Target, a PqqD family protein from Candidatus Sulfomarinibacter: MRRAVDLSRLLSSEGISHTRLADHSGVILDIDSLQVFSVNDTGMCLVEALRDGIDDHEGLVRRIVDEFEVDRETAAGDVDAFVEELAQYLVDRRA

Starting nanobody: EVQLVESGGGLVQAGGSLRLSCVASGITVEDNFLAWYRQPPGNERDWVATIVNGYTFYADSVKGRFTVSRDNAKNTLYLQMNSLEPEDTATYYCWDKNNDIWGQGTLVTVSS

Modelled complex:
């Protein structure tokens, strides 16, 4: 819960940019370090949801359920895994 | 000695287009750590666009209108600016992250 709020704020900051690829995957850029983080189609969907201001676990899960043919339990697991991976990237890009 | 020289700025009417160039010496643009920034009058320098590892990235305010590219043979970074708006008025700078070097800038003025 609190981690998703922090990620939403960080991804909406001007220090982070992203680009969507043709296969609906994407790449996230830290503008200052120029370090990139590759995401799959589910991750790209979550990045866009976070930038749109969805900052709670249930909201993120709903976005995945709405966009993909997966059940809520699978979507929740994907959200949890992605949130952890993105948080780690945001920490590591500073190093 | 690393040097970046921007050119292509000028006065253009809203809706118009300009292409900016950043010619590098002392480094190669192929090493891909270059970015475009701009400084509107009376404001801070803002990031505009970056090309890294073959991927392009844009500030939300220019996405869909600006295109960053490079020509390795000419050692030049480009910024194609279409559908220009008065808010795009700024001095545009090329930045080399590895050496923390800026060009002198090129002024773009967009009038109504």
């Amino acid at each position: 819960m609190r981690r998703a709020v922090d990620l939403s704020r960080l991804l909406s900051s001007e220090g982070i940019s992203h680009t969507r690829l043709a296969d609906h995957s994407g790449v996230i850029l830290d503008i200052d370090s120029l370090q990139v983080f590759s995401v799959n189609d589910t991750g790209m969907c979550l990045v866009e949801a976070l930038r749109d201001g969805i900052d709670d676990h249930e909201g993120l899960v709903r976005r995945i359920v709405d966009e993909f043919e997966v059940d809520r339990e699978t979507a929740a697991g994907d959200v949890d895994a992605f949130v952890e991976e993105l948080a780690q990237y945001l920490v590591d890009r500073r190093a | 000695e690393v040097q970046l020289v921007e050119s292509g700025g000028g006065l253009v009417q809203a809706g118009g287009s300009l292409r900016l160039s950043c010619v590098a010496s002392g480094i190669t643009v192929e090493d891909n750590f270059l970015a475009w920034y701009r400084q509107p009058p009376g404001n801070e320098r803002d990031w505009v666009a970056t090309i890294v590892n073959g991927y392009t990235f844009y500030a939300d305010s220019v996405k869909g209108r600006f295109t960053v590219s490079r020509d390795n043979a000419k050692n030049t970074l480009y910024l194609q600016m279409n559908s220009l708006e008065p808010e795009d008025t700024a001095t545009y700078y090329c930045w080399d992250k590895n050496n923390d070097i800026w060009g002198q800038g090129t002024l773009v003025t967009v009038s109504s």

The site is mostly a strand surface, where target L21, V27, L29 and L34 offer hydrophobic side chains beside the more polar S17, H18 and T19. The nanobody meets it mainly through CDR2, helped by F33 in CDR1, W47 in the framework and K97 in CDR3. Numbering is sequential along each chain and follows no antibody scheme.

All structures and binding outcomes here are computed, with no experimental support. Each candidate mutates the working design, the best nanobody so far.

## Candidate 1: T56H and F57W

In CDR2, T56 makes a backbone hydrogen bond to target T19, while F57 lies across target S17, H18, T19, V27 and L29. The double mutant is predicted to bind far more weakly than the starting design. No reliable pose emerges. The larger side chains may crowd the strands, but neither can be blamed alone.

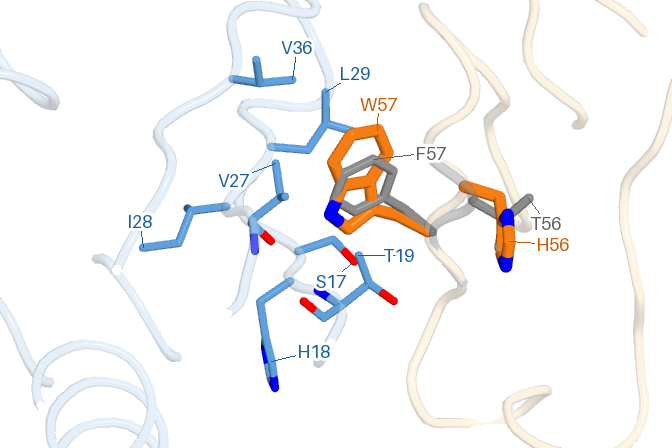
T56H and F57W overlaid on the earlier pose near target T19, V27 and L29, with old side chains gray, new ones orange and target residues blue. Here and below, any dashes link polar atoms that lie close in one sampled model; the text counts only contacts that most of the models share.

## Candidate 2: F57L

Here only the ring spanning target S17 to T19, V27 and L29 is replaced. The candidate shows a large loss of predicted affinity and cannot be placed with confidence. Leucine is also hydrophobic, so the ring's broad, flat shape probably matters.

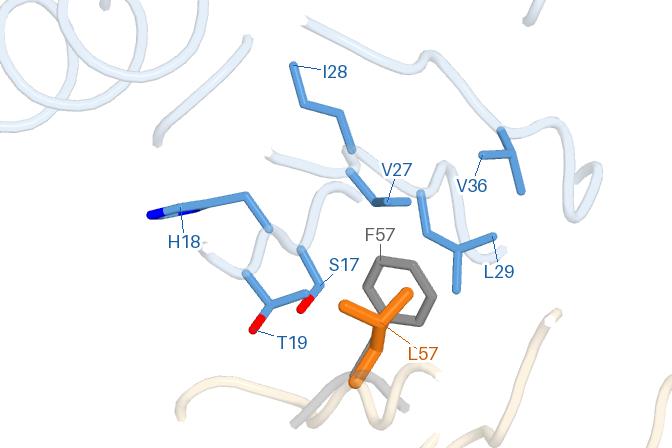
F57L beside target S17, H18, T19, V27 and L29.

## Candidate 3: Y55V and F57N

Y55 in CDR2 rests against target L21 and V27, next to the patch under F57. This variant should bind far less tightly, and its position is uncertain. Small, polar asparagine plausibly covers that patch poorly, though the pairing obscures each mutation's effect.

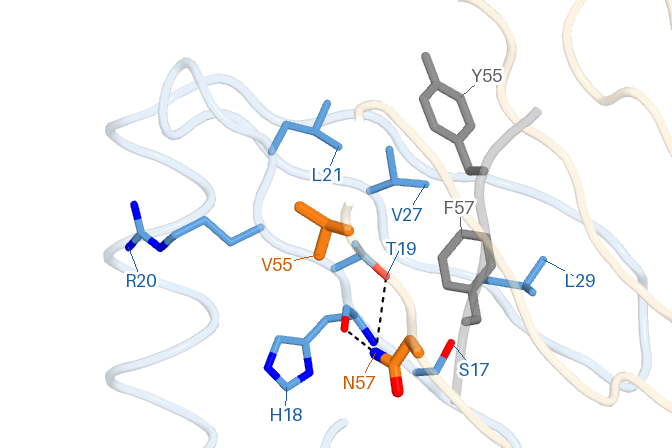
Y55V and F57N near target T19, L21, V27 and L29.

## Candidate 4: V52G and Y55V

V52 in CDR2 only grazes target L29, L34 and V36, while Y55 contacts target L21 and V27. The variant is modelled as the stronger binder and becomes the working design, carrying both mutations forward.

G52 makes no lasting contact, and V55 sits against target T19 and V27. Elsewhere, F33 gains target V36 and K97 gains target D32. Smaller side chains may let the nanobody settle closer, but this comparison cannot divide the credit.

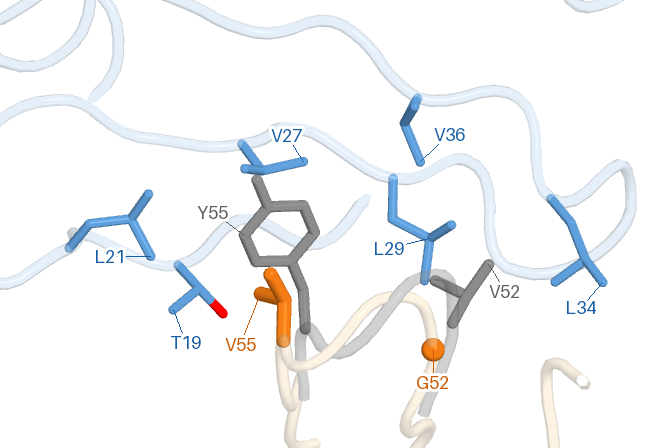
V52G and Y55V with target T19, L21, V27, L29, L34 and V36.

## Candidate 5: T50R

T50 in CDR2 leans on target L29. The prediction is that arginine greatly weakens binding. No dependable pose is found, perhaps because a long, charged side chain fits badly against a leucine.

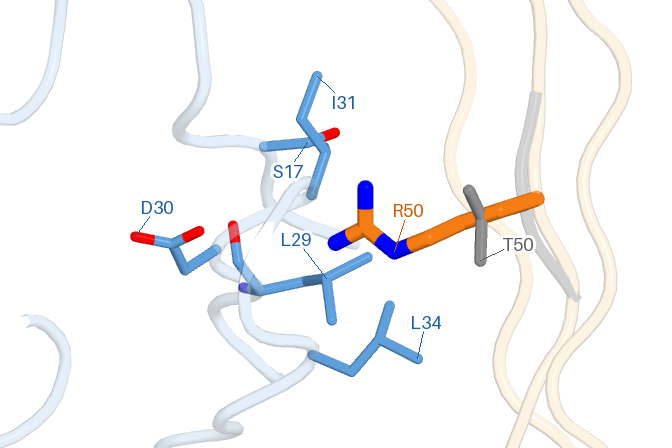
T50R overlaid on the earlier pose near target L29, D30 and I31.

## Candidate 6: V55Y

V55, which touches target T19 and V27, reverts to tyrosine while G52 stays. In the model, this looks like a large step backward. Tyrosine returns to target L21 and V27 and gives up T19. Valine therefore matters in this background, possibly because its compact shape fits closer to the strands.

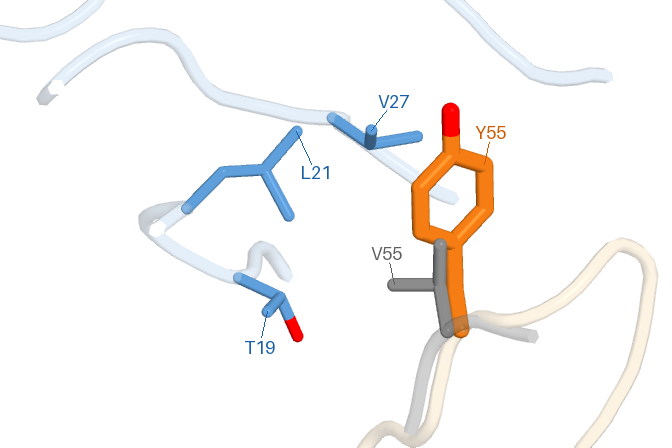
V55Y beside target T19, L21 and V27.

## Candidate 7: K97R

K97 in CDR3 lies along target D32, S33 and L34. With arginine, the nanobody is predicted to bind more weakly than the working design. R97 keeps target L34 and hydrogen bonds to the backbone of target D32, but loses S33. The new bond may not repay the lost packing.

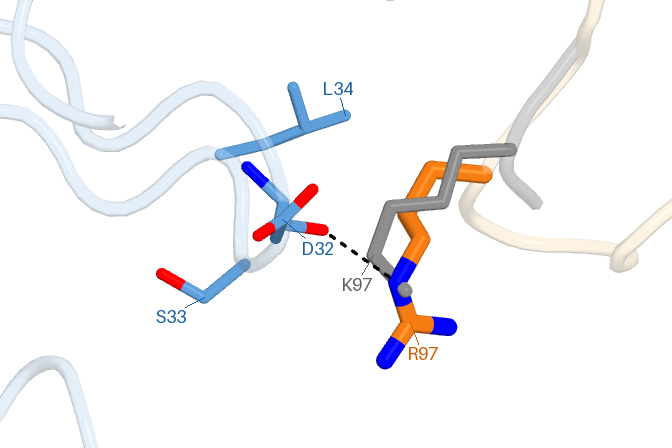
K97R beside target D32, S33 and L34.

## Candidate 8: F33L and V55G

F33 covers target L29, L34 and V36, and V55 meets target T19 and V27. The candidate shows a large drop in computed affinity and has no convincing pose. Shrinking both side chains probably removes too much hydrophobic contact.

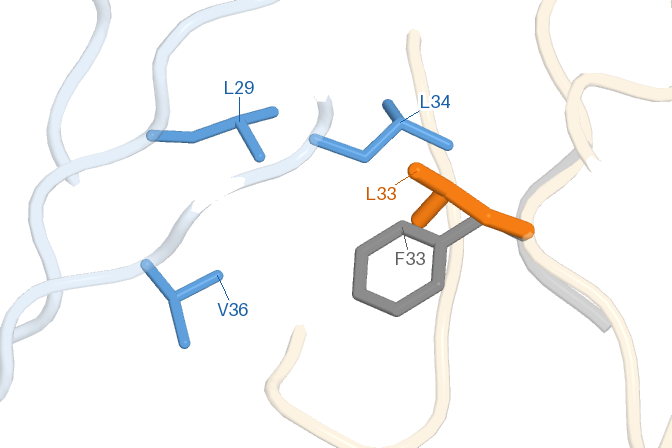
F33L overlaid on the earlier pose near target L29, L34 and V36.

## Candidate 9: V55L and F57Y

V55 and F57 share target T19 and V27 as partners. This variant should bind less tightly than the working design. Both replacements keep their predecessors' contacts, yet F33 loses target V36 and K97 loses target D32. Added bulk in CDR2 may shift the other loops away.

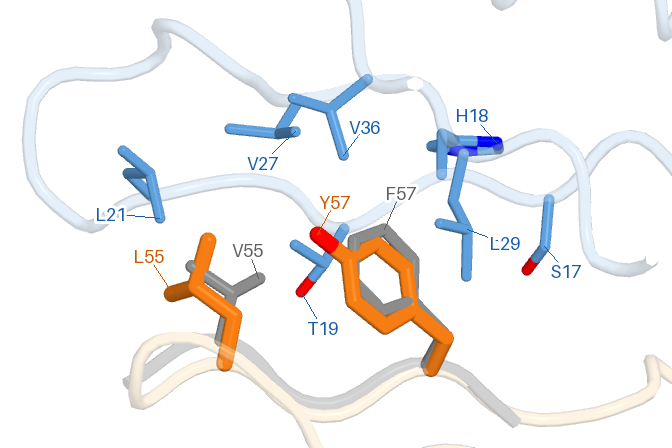
V55L and F57Y near target T19, L21, V27 and L29.

## Candidate 10: F57I

Isoleucine replaces the ring over target S17 to T19, V27 and L29. The variant is predicted to be much the weaker binder, with no trustworthy placement. A branched aliphatic side chain seems unable to stand in for the flat ring.

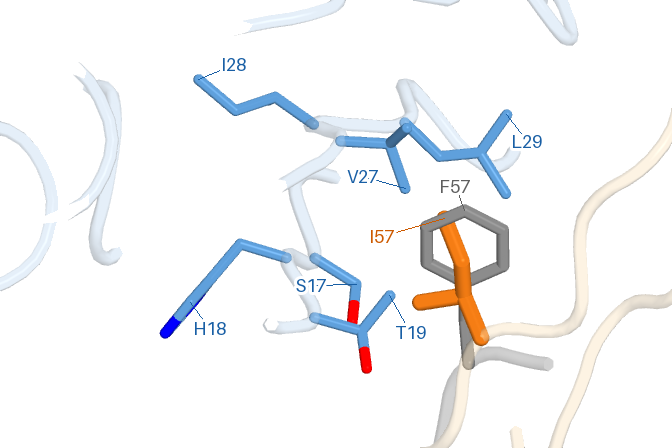
F57I beside target S17, H18, T19, V27 and L29.

## Candidate 11: V55K and F57Y

The two binder residues over target T19 and V27 now become lysine and tyrosine. The pair is expected to weaken binding greatly, and the pose is unresolved. Since F57Y fares less badly with L55, a charge at this packed position is the likely extra cost.

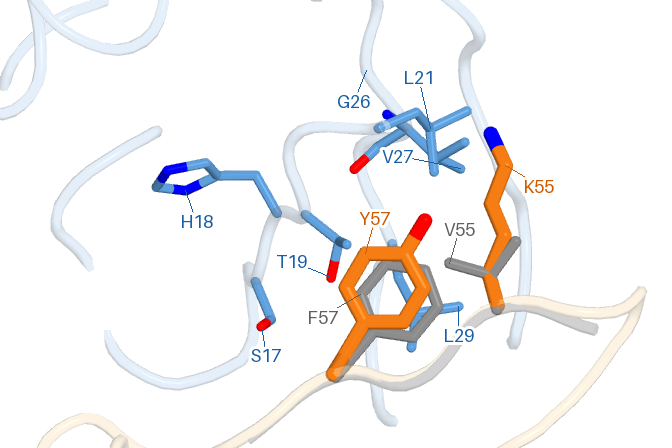
V55K and F57Y overlaid on the earlier pose near target T19, L21 and V27.

## Candidate 12: F57L

Leucine again replaces the ring on target S17 to T19, V27 and L29, now alongside G52 and V55. Computationally, it looks like a major setback, with no credible pose. The remodelled CDR2 apparently still depends on the ring.

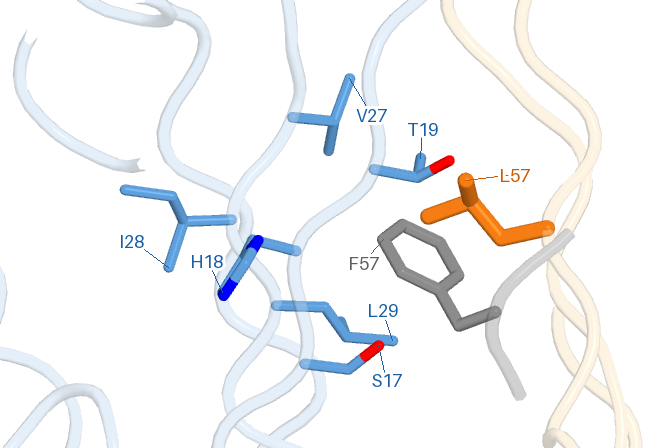
F57L with target S17 to T19 and V27 to L29.

## Candidate 13: F33I and F57W

F33 covers target L34 and V36 and shares target L29 with F57. This candidate is predicted to bind far more weakly than the working design.

I33 retains only target L34. W57 gains target V36 and a hydrogen bond to the backbone of target V27, but loses T19. K97 also loses target D32, and framework D60 loses a salt bridge to target R51. The local gains seem to come at the expense of the wider fit.

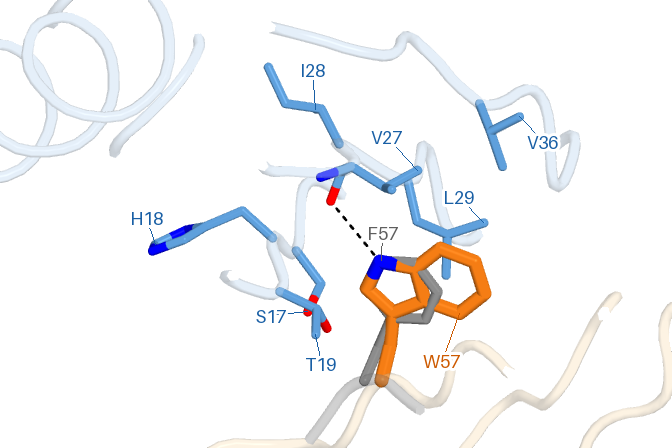
F57W near target T19, V27, L29 and V36.

## Candidate 14: F57M

Methionine takes over from the ring that contacts target S17 to T19, V27 and L29. The candidate shows a steep loss of predicted affinity and no well-defined pose. A flexible hydrophobic chain probably cannot supply the same rigid face.

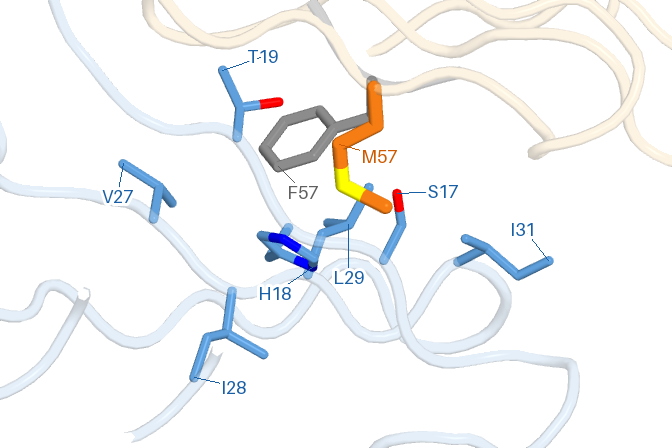
F57M overlaid on the earlier pose near target S17, T19, V27 and L29.

## Candidate 15: F33Y and Y58F

F33 sits on target L29, L34 and V36, whereas Y58 in CDR2 just brushes target S17. The variant should bind less tightly. F58 still skims target S17, but Y33 keeps only target L34. A hydroxyl may be unwelcome on that hydrophobic patch, although F33Y is not tested alone.

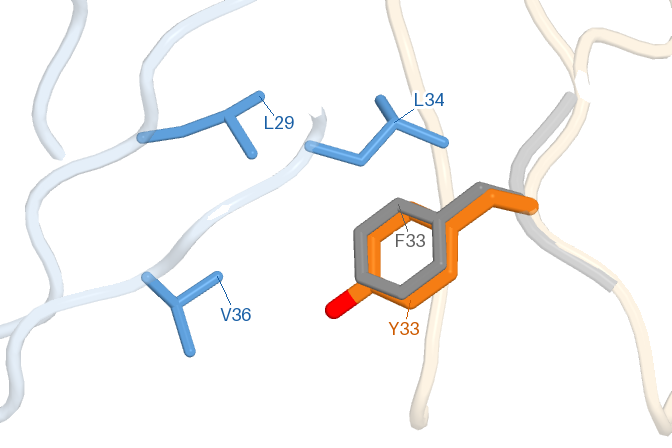
F33Y beside target L29, L34 and V36.

## Candidate 16: N53G and V55Y

N53 in CDR2 has no persistent contact, while V55 touches target T19 and V27. The variant is modelled as the weaker binder. G53 stays unengaged, Y55 trades target T19 for L21, and F33 loses target V36. The loss is smaller than with V55Y alone, so glycine may help the loop accommodate tyrosine.

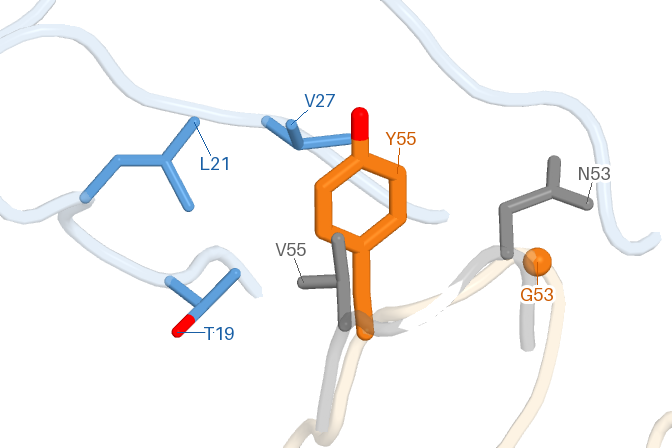
N53G and V55Y with target T19, L21 and V27.

## Candidate 17: W95A

W95 in CDR3 makes only glancing contact with target I31 and D32. In the prediction, the alanine mutant looks like an improvement, and it becomes the working design.

A95 has no stable contact of its own. K97 exchanges its packing against target D32 and L34 for a salt bridge with D32, and binder N98 now rests on target L34. Removing the bulky ring probably lets CDR3 rearrange.

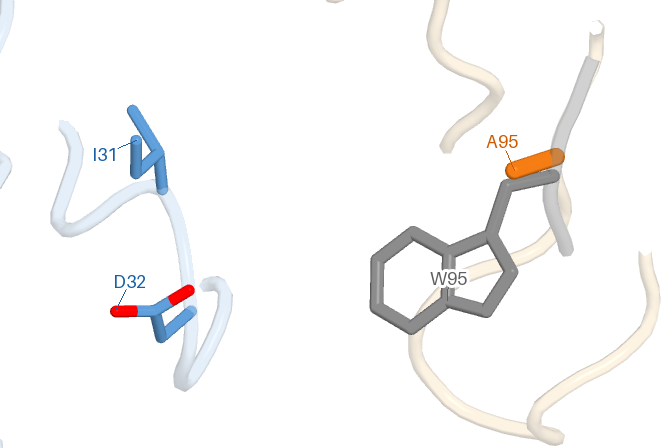
W95A beside target I31 and D32.

## The resulting design

The best design overall carries V52G, Y55V and W95A: EVQLVESGGGLVQAGGSLRLSCVASGITVEDNFLAWYRQPPGNERDWVATIGNGVTFYADSVKGRFTVSRDNAKNTLYLQMNSLEPEDTATYYCADKNNDIWGQGTLVTVSS

It is predicted to bind far better than the start, though confidence in the modelled interface is only moderate.

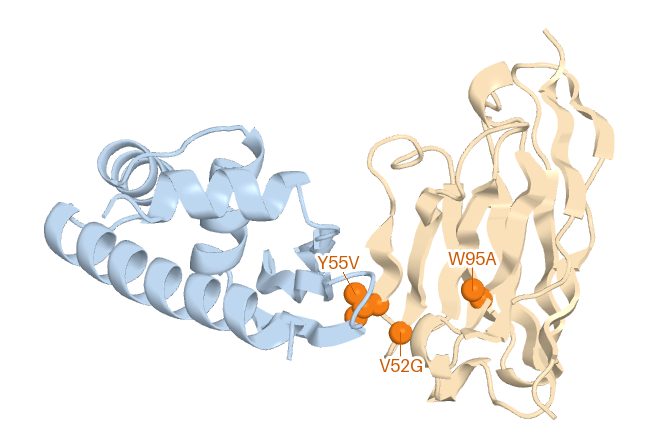
The final complex, with the target pale blue, the nanobody pale orange and the side chains changed from the start as orange spheres.

## What this target wants

The predictions favor two binder phenylalanines on the strand surface: F57 across target S17 to T19, V27 and L29, and F33 on target L29, L34 and V36. The case for F57 is firmer, since F33 is only mutated in pairs. Compact V55 suits target T19, L21 and V27, and small T50 suits target L29. W47 covers target S17 and I31, and N98 meets target L34, though neither is varied.

Polar contacts complete the interface: T56 makes a backbone hydrogen bond to target T19, D60 pairs with target R51, and K97 pairs with target D32.

The predictions disfavor replacing either phenylalanine, placing tyrosine or lysine at binder position 55, and using arginine at 50 or 97. They favor alanine at 95 and, together with V55, glycine at 52, where trimming side chains that hardly reach the target appears to let their neighbors fit better.